# Substitutions in a minibinder against a DUF493 protein

The target is a DUF493 domain-containing protein from Desulfuromonas sp.

Target sequence: MTDSAVPEIEFPCDYTFKAFGPGNAGDAFRLAVKEAVNRSANCPDDAIRVRLSSGGKYSCVSALTHLTSKEQLYTIYRNLKSIDGLVYLL

Starting binder sequence: MEEEEEEIIIIEEQFERIWKLDLEALIAFLEEIEDMLDNSSINNKKIKKYAKRVLRMAKKAQKSGNDDGIETIKIAVIKILILLYKQ

Every structure and every change in binding described here comes from computation, and none has been measured in the laboratory.

## The Asp22 loop, helix 2 and helix 4

The first design makes the substitution Asp22Gly in the starting binder, which serves as the parent until a design improves on it. Asp22 lies in the loop before helix 2, where it forms a salt bridge with the target's Lys57 and both hydrogen-bonds to and rests against the target's Tyr58. In the prediction, Asp22Gly appears strongly detrimental to binding. The binder can no longer be placed reliably on the target. Glycine has no side chain to make these interactions and may also loosen the loop, either of which could explain the loss.

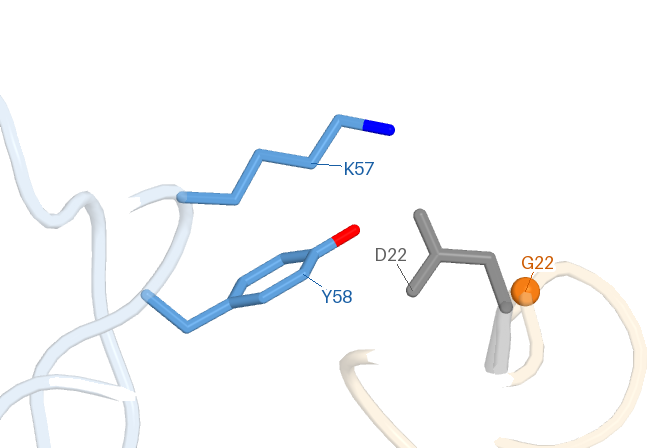
Asp22Gly beside the target's Lys57 and Tyr58, with the old side chain in gray, the new one in orange and target residues in blue. The close-ups each come from a single predicted structure, whose polar contacts are dashed; some don't hold up in repeat predictions, and the text doesn't count them.

Lys86His changes a residue in the binder's helix 4 that only grazes the target's Val6. Under this substitution, the predicted affinity hardly moves. The histidine brushes the target's Glu8 instead, and trading one marginal contact for another probably counts for little. The parent keeps its lysine.

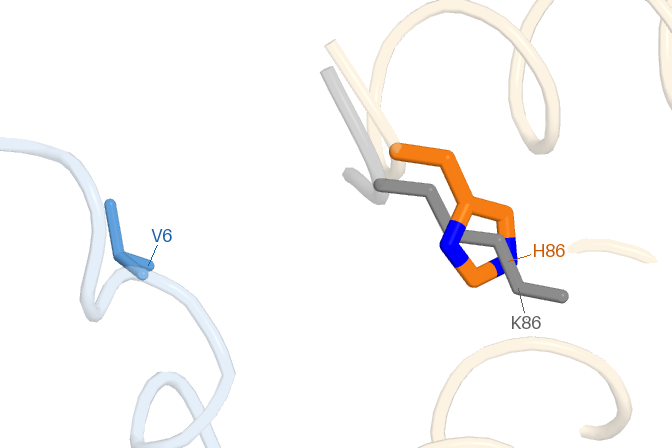
Lys86His, shown with the target's Val6.

Ala25Gln lengthens a side chain near the start of the binder's helix 2, where the alanine sits against the target's Tyr58. When you put Ala25Gln into the binder, predicted affinity for the target falls steeply. No dependable binding arrangement emerges, so there are no new contacts to inspect. A likely explanation is that the space beside the tyrosine ring fits a methyl group but not a longer, polar side chain. Ala25 stays.

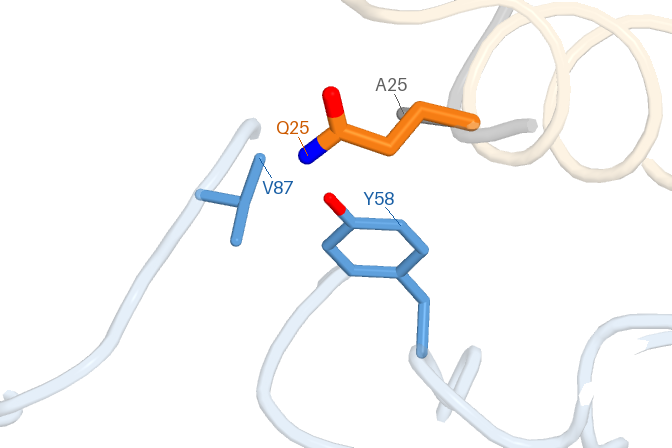
Ala25Gln, shown with the target's Tyr58 and Val87.

Lys86Arg returns to the helix 4 lysine that skims the target's Val6, this time preserving the positive charge. The substitution appears inconsequential for predicted binding and is not retained. Arginine finds no lasting partner on the target. With lysine, histidine and arginine all faring alike, position 86 seems to contribute little.

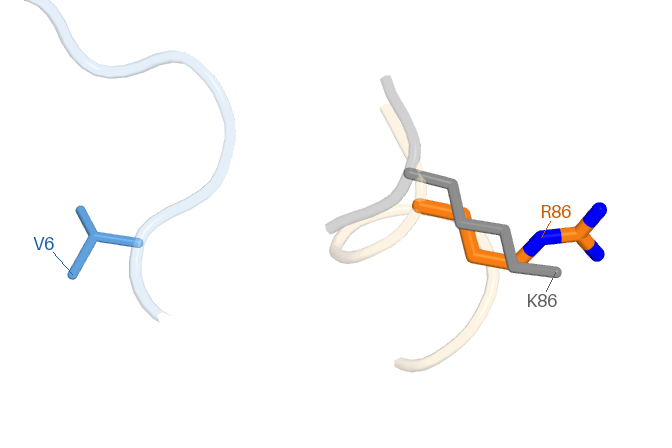
Lys86Arg, shown with the target's Val6.

Next door in the binder, Tyr85Leu replaces an aromatic residue that also makes only glancing contact with the target's Val6. The computed affinity stays about where it was. Leucine lightly touches the target's Ala5 and Pro7, and presumably neither side chain buries enough surface to matter. The parent is unchanged.

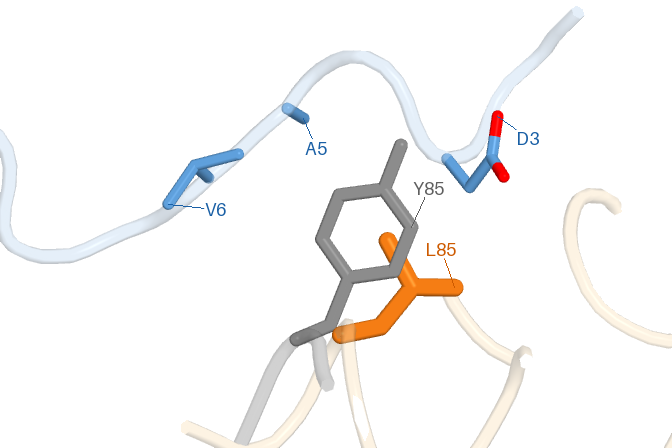
Tyr85Leu, shown with the target's Asp3, Ala5 and Val6.

Thr72Asn lies earlier in the binder's helix 4, where the threonine has no persistent contact with the target. With asparagine in place, predicted affinity holds. The new residue is no more engaged than the old, as is reasonable for a polar exchange outside the interface, and the substitution is set aside.

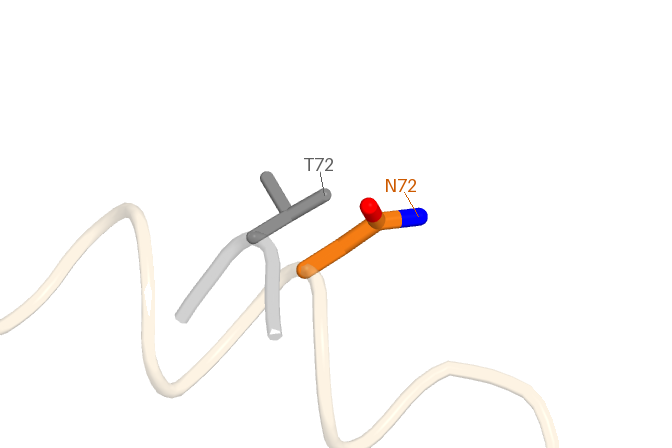
Thr72Asn, with no target residue near enough to be drawn.

Asp22Asn revisits the binder's loop aspartate, which pairs with the target's Lys57 and hydrogen-bonds to its Tyr58. The amide has nearly the same shape as the carboxylate but no charge. In the model, Asp22Asn appears severely detrimental to binding, and again no reliable complex forms. Asparagine keeps the bulk and some hydrogen-bonding ability, yet fails as glycine does. This suggests that the negatively charged carboxylate itself is needed, and the parent retains it.

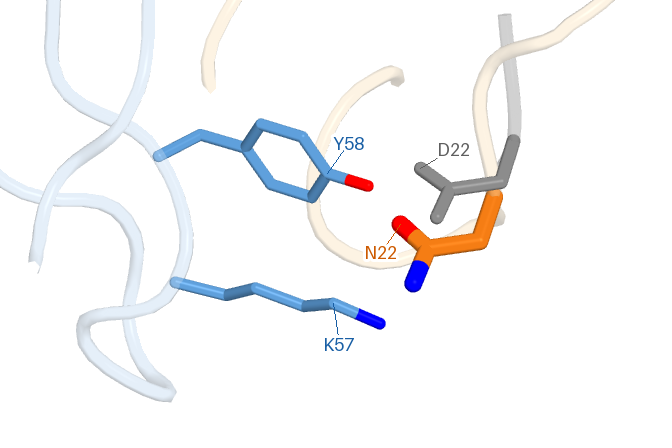
Asp22Asn, shown with the target's Lys57 and Tyr58.

## Helix 1

Ile10Glu places a charge in the binder's helix 1, where the isoleucine just reaches the target's Tyr74. Under Ile10Glu, the predicted affinity is essentially unchanged. The glutamate makes no consistent contact, and the salt bridge from the binder's Glu13 to the target's Lys81 disappears. Neither interaction seems to bear much load. The substitution is not carried forward.

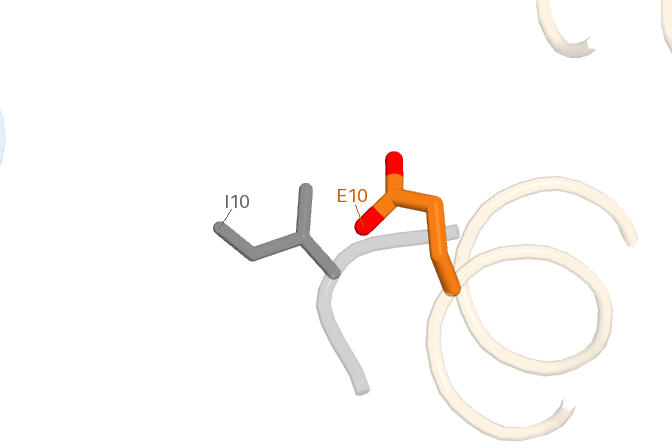
Ile10Glu, with the old binder laid onto the new pose and no target residue close enough to be drawn.

Arg17Leu removes a charge farther along the same helix, from a residue that lies against the target's Tyr88. When leucine goes in, predicted affinity for the target holds steady. It leans on Tyr88 too, which suggests that the arginine contributes mainly through contact with the ring, something a hydrocarbon side chain can also supply. With nothing gained, Arg17 remains.

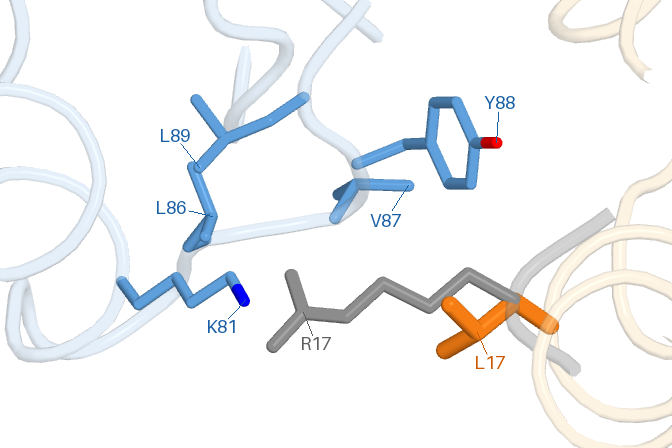
Arg17Leu, shown with the target's Lys81, Leu86, Val87, Tyr88 and Leu89.

## Helix 2 and the target's strands

Ala28Leu enlarges a residue in the middle of the binder's helix 2, where alanine touches only the target's Ser53. The substitution appears beneficial to predicted binding, and this design becomes the parent. Leucine keeps the Ser53 contact and extends to the target's Phe20, Arg51, Tyr58, Ser59 and Cys60. Elsewhere, the binder's Glu31 settles against the target's Arg51, while the bridge between the binder's Glu13 and the target's Lys81 is lost.

The gain probably comes from filling a hollow on the target's strands that alanine leaves empty. Positions 25 and 28 are about a helical turn apart, yet they respond very differently to the larger residues tried, so the room available has to be judged site by site.

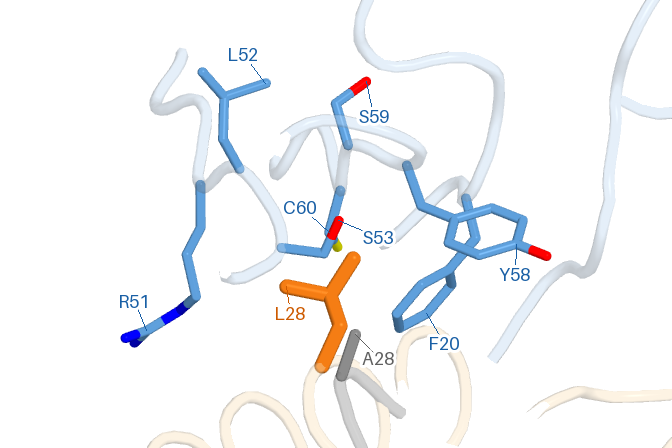
Ala28Leu among the target's Phe20, Arg51, Ser53, Tyr58, Ser59 and Cys60.

Leu28His puts a polar ring in place of the leucine that now nestles among those same target residues. Under Leu28His, the predicted affinity moves downward. Histidine keeps most of the neighbors, exchanges the target's Ser59 for Leu52, and hydrogen-bonds to the backbone of the target's Arg51 and Cys60. The binder's Glu31 loses its contact with Arg51. Burying a polar group means stripping water from it, and the new hydrogen bonds may not repay that cost; a flat ring may also fit less well. Leu28 is kept.

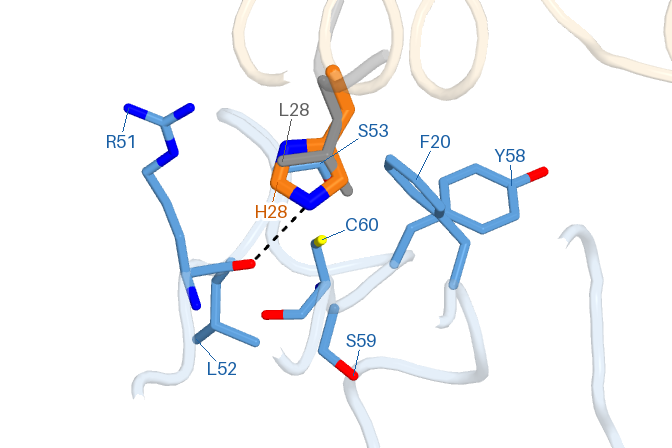
Leu28His, shown with the target's Phe20, Arg51, Leu52, Ser53, Tyr58 and Cys60.

Phe29Val shrinks the adjacent binder residue, whose ring lies against the target's Phe20, Tyr88 and Leu90. When you put Phe29Val into the binder, predicted affinity rises, and the design takes over as the parent, with Leu28 and Val29 together. Valine still touches Phe20 and Tyr88 but no longer reaches Leu90. Meanwhile, the binder's Leu21 gains contact with the target's Tyr88, and its Met36 with the target's Lys18. One reading is that the bulky ring holds the surfaces slightly apart, and a smaller hydrophobic residue lets its neighbors settle. Valine is tested only alongside Leu28, so the benefit may depend on that context.

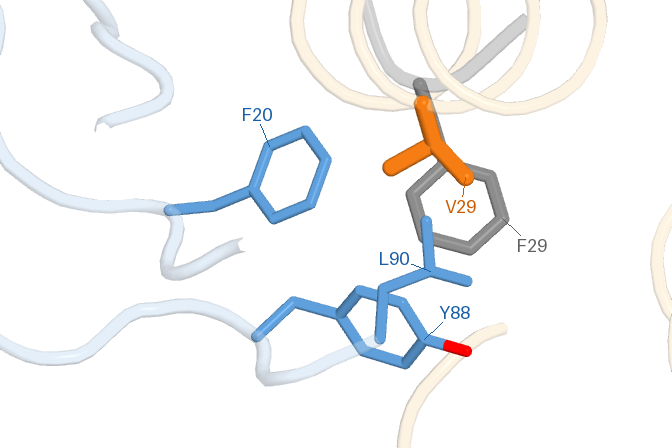
Phe29Val, shown with the target's Phe20, Tyr88 and Leu90.

## Helix 3, helix 1 and the Ser41 loop

Lys49Arg exchanges basic residues in the binder's helix 3, at a position without a stable target contact. It appears inconsequential for computed binding. The arginine does not engage the target either, and the charge is conserved, so there is little reason for a difference. The parent stands.

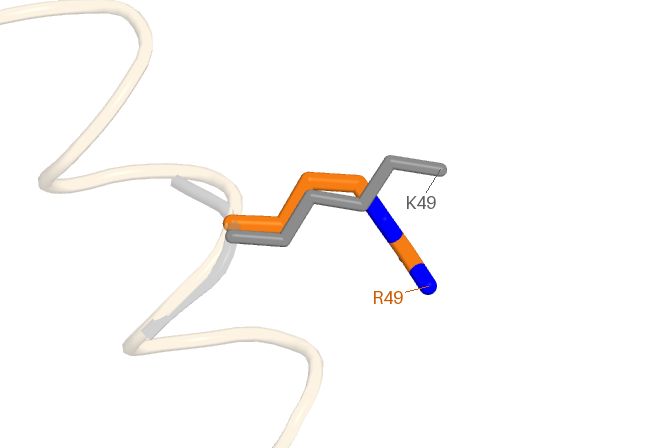
Lys49Arg, with no target residue within drawing range.

Phe15Lys swaps an aromatic residue of the binder's helix 1 for a charged one. The phenylalanine has no regular contact with the target. Under this substitution, the predicted affinity barely changes. Lysine also stays clear of the target, which probably explains the indifference, although the result does not establish that the binder's own fold is equally stable. Phe15 is retained.

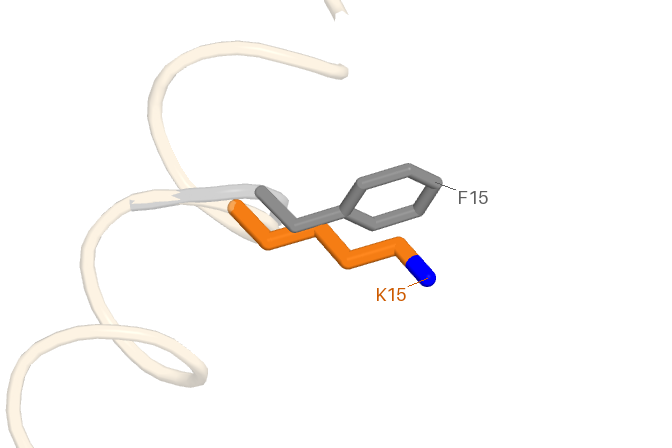
Phe15Lys, with no target residue nearby to draw.

Ser41Gly removes a side chain from the binder's loop after helix 2, where serine makes no sustained target contact. With glycine there, predicted affinity holds. Glycine makes no contact of its own, but the binder's Asp35 gains a salt bridge to the target's Lys18, and the binder's Met36 loses touch with the target's Lys18 and Leu90. These changes may offset one another or simply be minor. The substitution is not adopted.

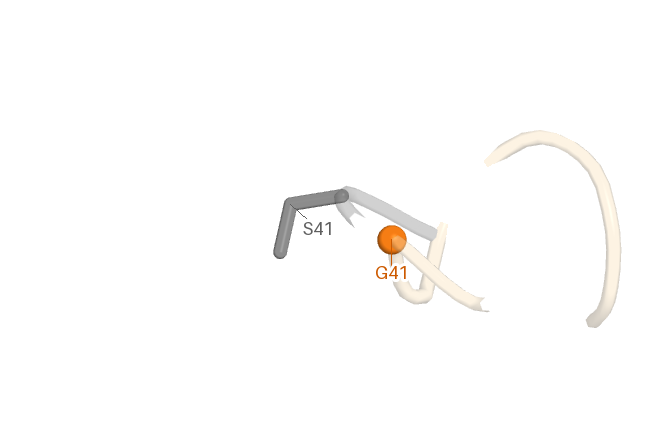
Ser41Gly, with no target residue close enough to appear.

## Helices 1 and 2 along the target surface

Asp35Glu lengthens an acidic residue late in the binder's helix 2, which in the current parent forms a salt bridge with the target's Arg49. The substitution appears neutral for predicted binding. Glutamate pairs with the target's Lys18 and Arg51 instead, and the binder's Gln14 comes to rest against the target's Tyr88. This basic patch seems to offer alternative partners to an acid of either length. Asp35 remains in the parent.

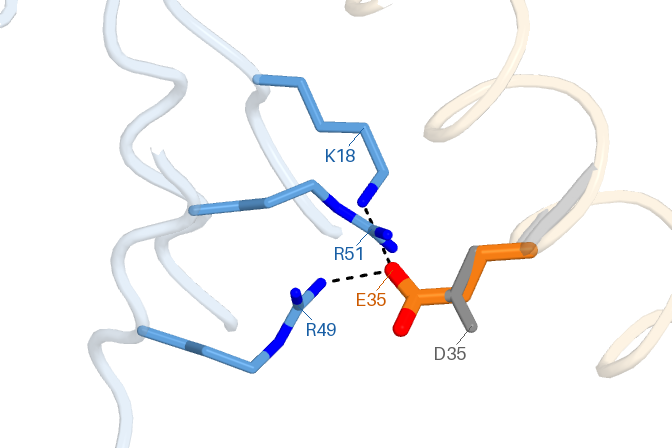
Asp35Glu, shown with the target's Lys18, Arg49 and Arg51.

Ile18Phe introduces an aromatic ring where the binder's helix 1 isoleucine lies against the target's Tyr88. Under Ile18Phe, the modelled affinity stays level, and the parent is unchanged. Phenylalanine keeps the Tyr88 contact, but the binder's Gln14 loses its hydrogen bond to that tyrosine. The binder's Glu6 gains a salt bridge with the target's Arg78, and its Glu7 pairs with the target's Lys70 and hydrogen-bonds to Tyr74. The contacts alone do not explain why these additions bring no gain.

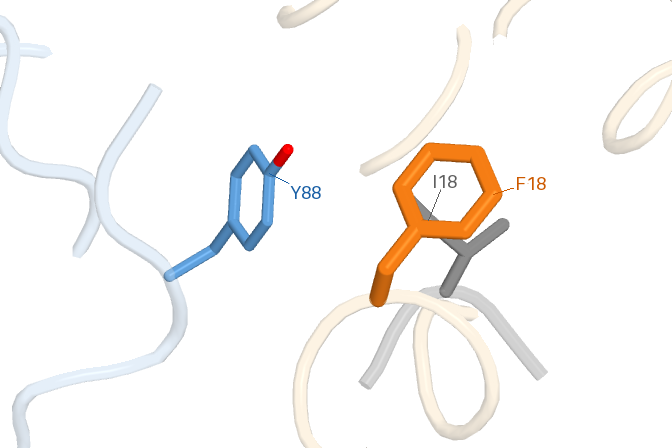
Ile18Phe, shown with the target's Tyr88.

Glu24Leu changes a residue at the start of the binder's helix 2. The glutamate hydrogen-bonds to the target's Ser53 and to the backbone of its Gly55, Gly56 and Lys57, and lies against Ser53, Gly55 and Tyr58. When you put Glu24Leu into the binder, predicted affinity holds. Leucine gives up those hydrogen bonds and rests on the target's Lys57 and Tyr58, and the bond from the binder's Gln62 to the target's Ser54 is also lost. Nonpolar contact may compensate for polar bonds that must compete with water. Glu24 stays, but its extensive network evidently can be replaced.

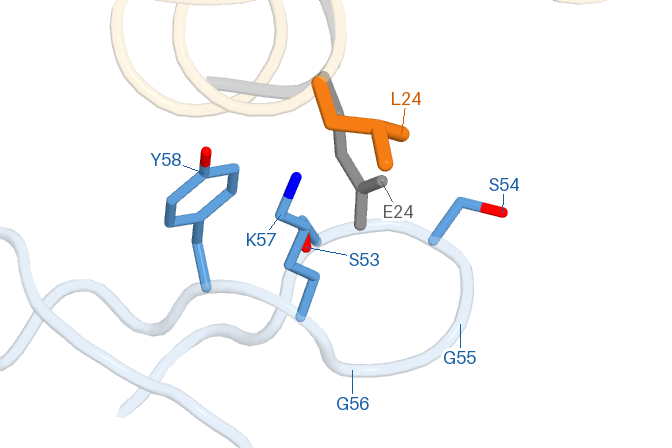
Glu24Leu beside the target's residues Ser53 to Tyr58.

Ile10Asn makes a polar replacement in the binder's helix 1, where the isoleucine now sits against the target's Ala5. It appears inconsequential for predicted binding, although the binder shifts on the target. Asparagine has no enduring contact; the binder's Gln14 gains packing against the target's Tyr88 as its Leu21 loses it. Like the earlier glutamate, this suggests that position 10 need not be hydrophobic. The substitution is not kept.

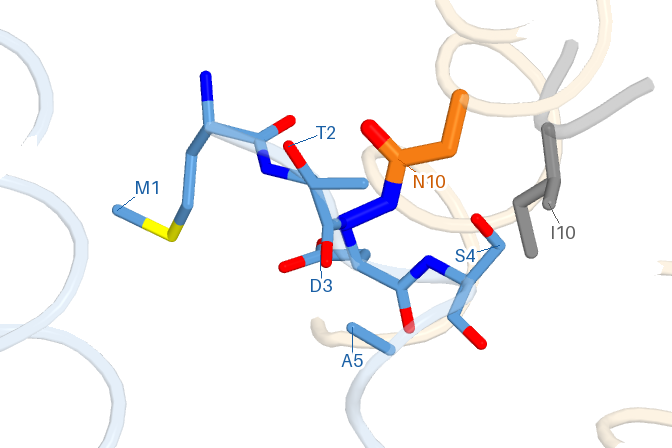
Ile10Asn, shown with the target's residues Met1 to Ala5.

## What the target wants from a binder

The best design overall is Ala28Leu + Phe29Val. It is predicted to bind far better than the starting binder, with a confidently modelled interface.

Final binder sequence: MEEEEEEIIIIEEQFERIWKLDLEALILVLEEIEDMLDNSSINNKKIKKYAKRVLRMAKKAQKSGNDDGIETIKIAVIKILILLYKQ

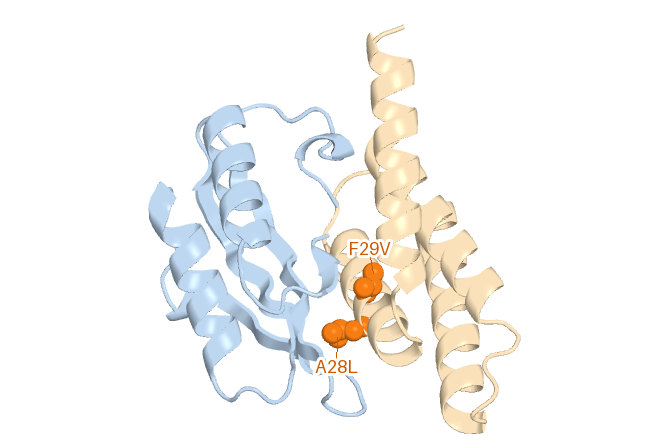
The whole final complex, with the target in pale blue, the binder in pale orange and the side chains that differ from the start as orange spheres.

The predictions favor a binder that anchors beside the target's Lys57 and Tyr58 and lays helix 2 closely across the strands around Phe20. On the binder, they favor aspartate at position 22, a small residue such as alanine at 25, a larger aliphatic residue such as leucine at 28, and a compact hydrophobic one such as valine at 29.

Around this center, the binder's Glu32 and Asp35 meet the target's basic Lys18, Arg49 and Arg51, its Ile33 and Met36 cover the target's Leu90, and helix 1 flanks the target's Tyr88. Glu32, Ile33 and Met36 are never varied, so their importance is untested. Binder positions 17, 18, 24 and 35 accept the alternatives tried, and the substitutions at peripheral or noncontacting positions make little predicted difference.

The predictions argue against removing the charge at position 22, placing a long polar side chain at 25, burying a polar ring at 28 or, with Leu28 present, keeping a bulky aromatic at 29. In this interface they reward a good nonpolar fit at the center more than additional hydrogen bonds or salt bridges at the edges.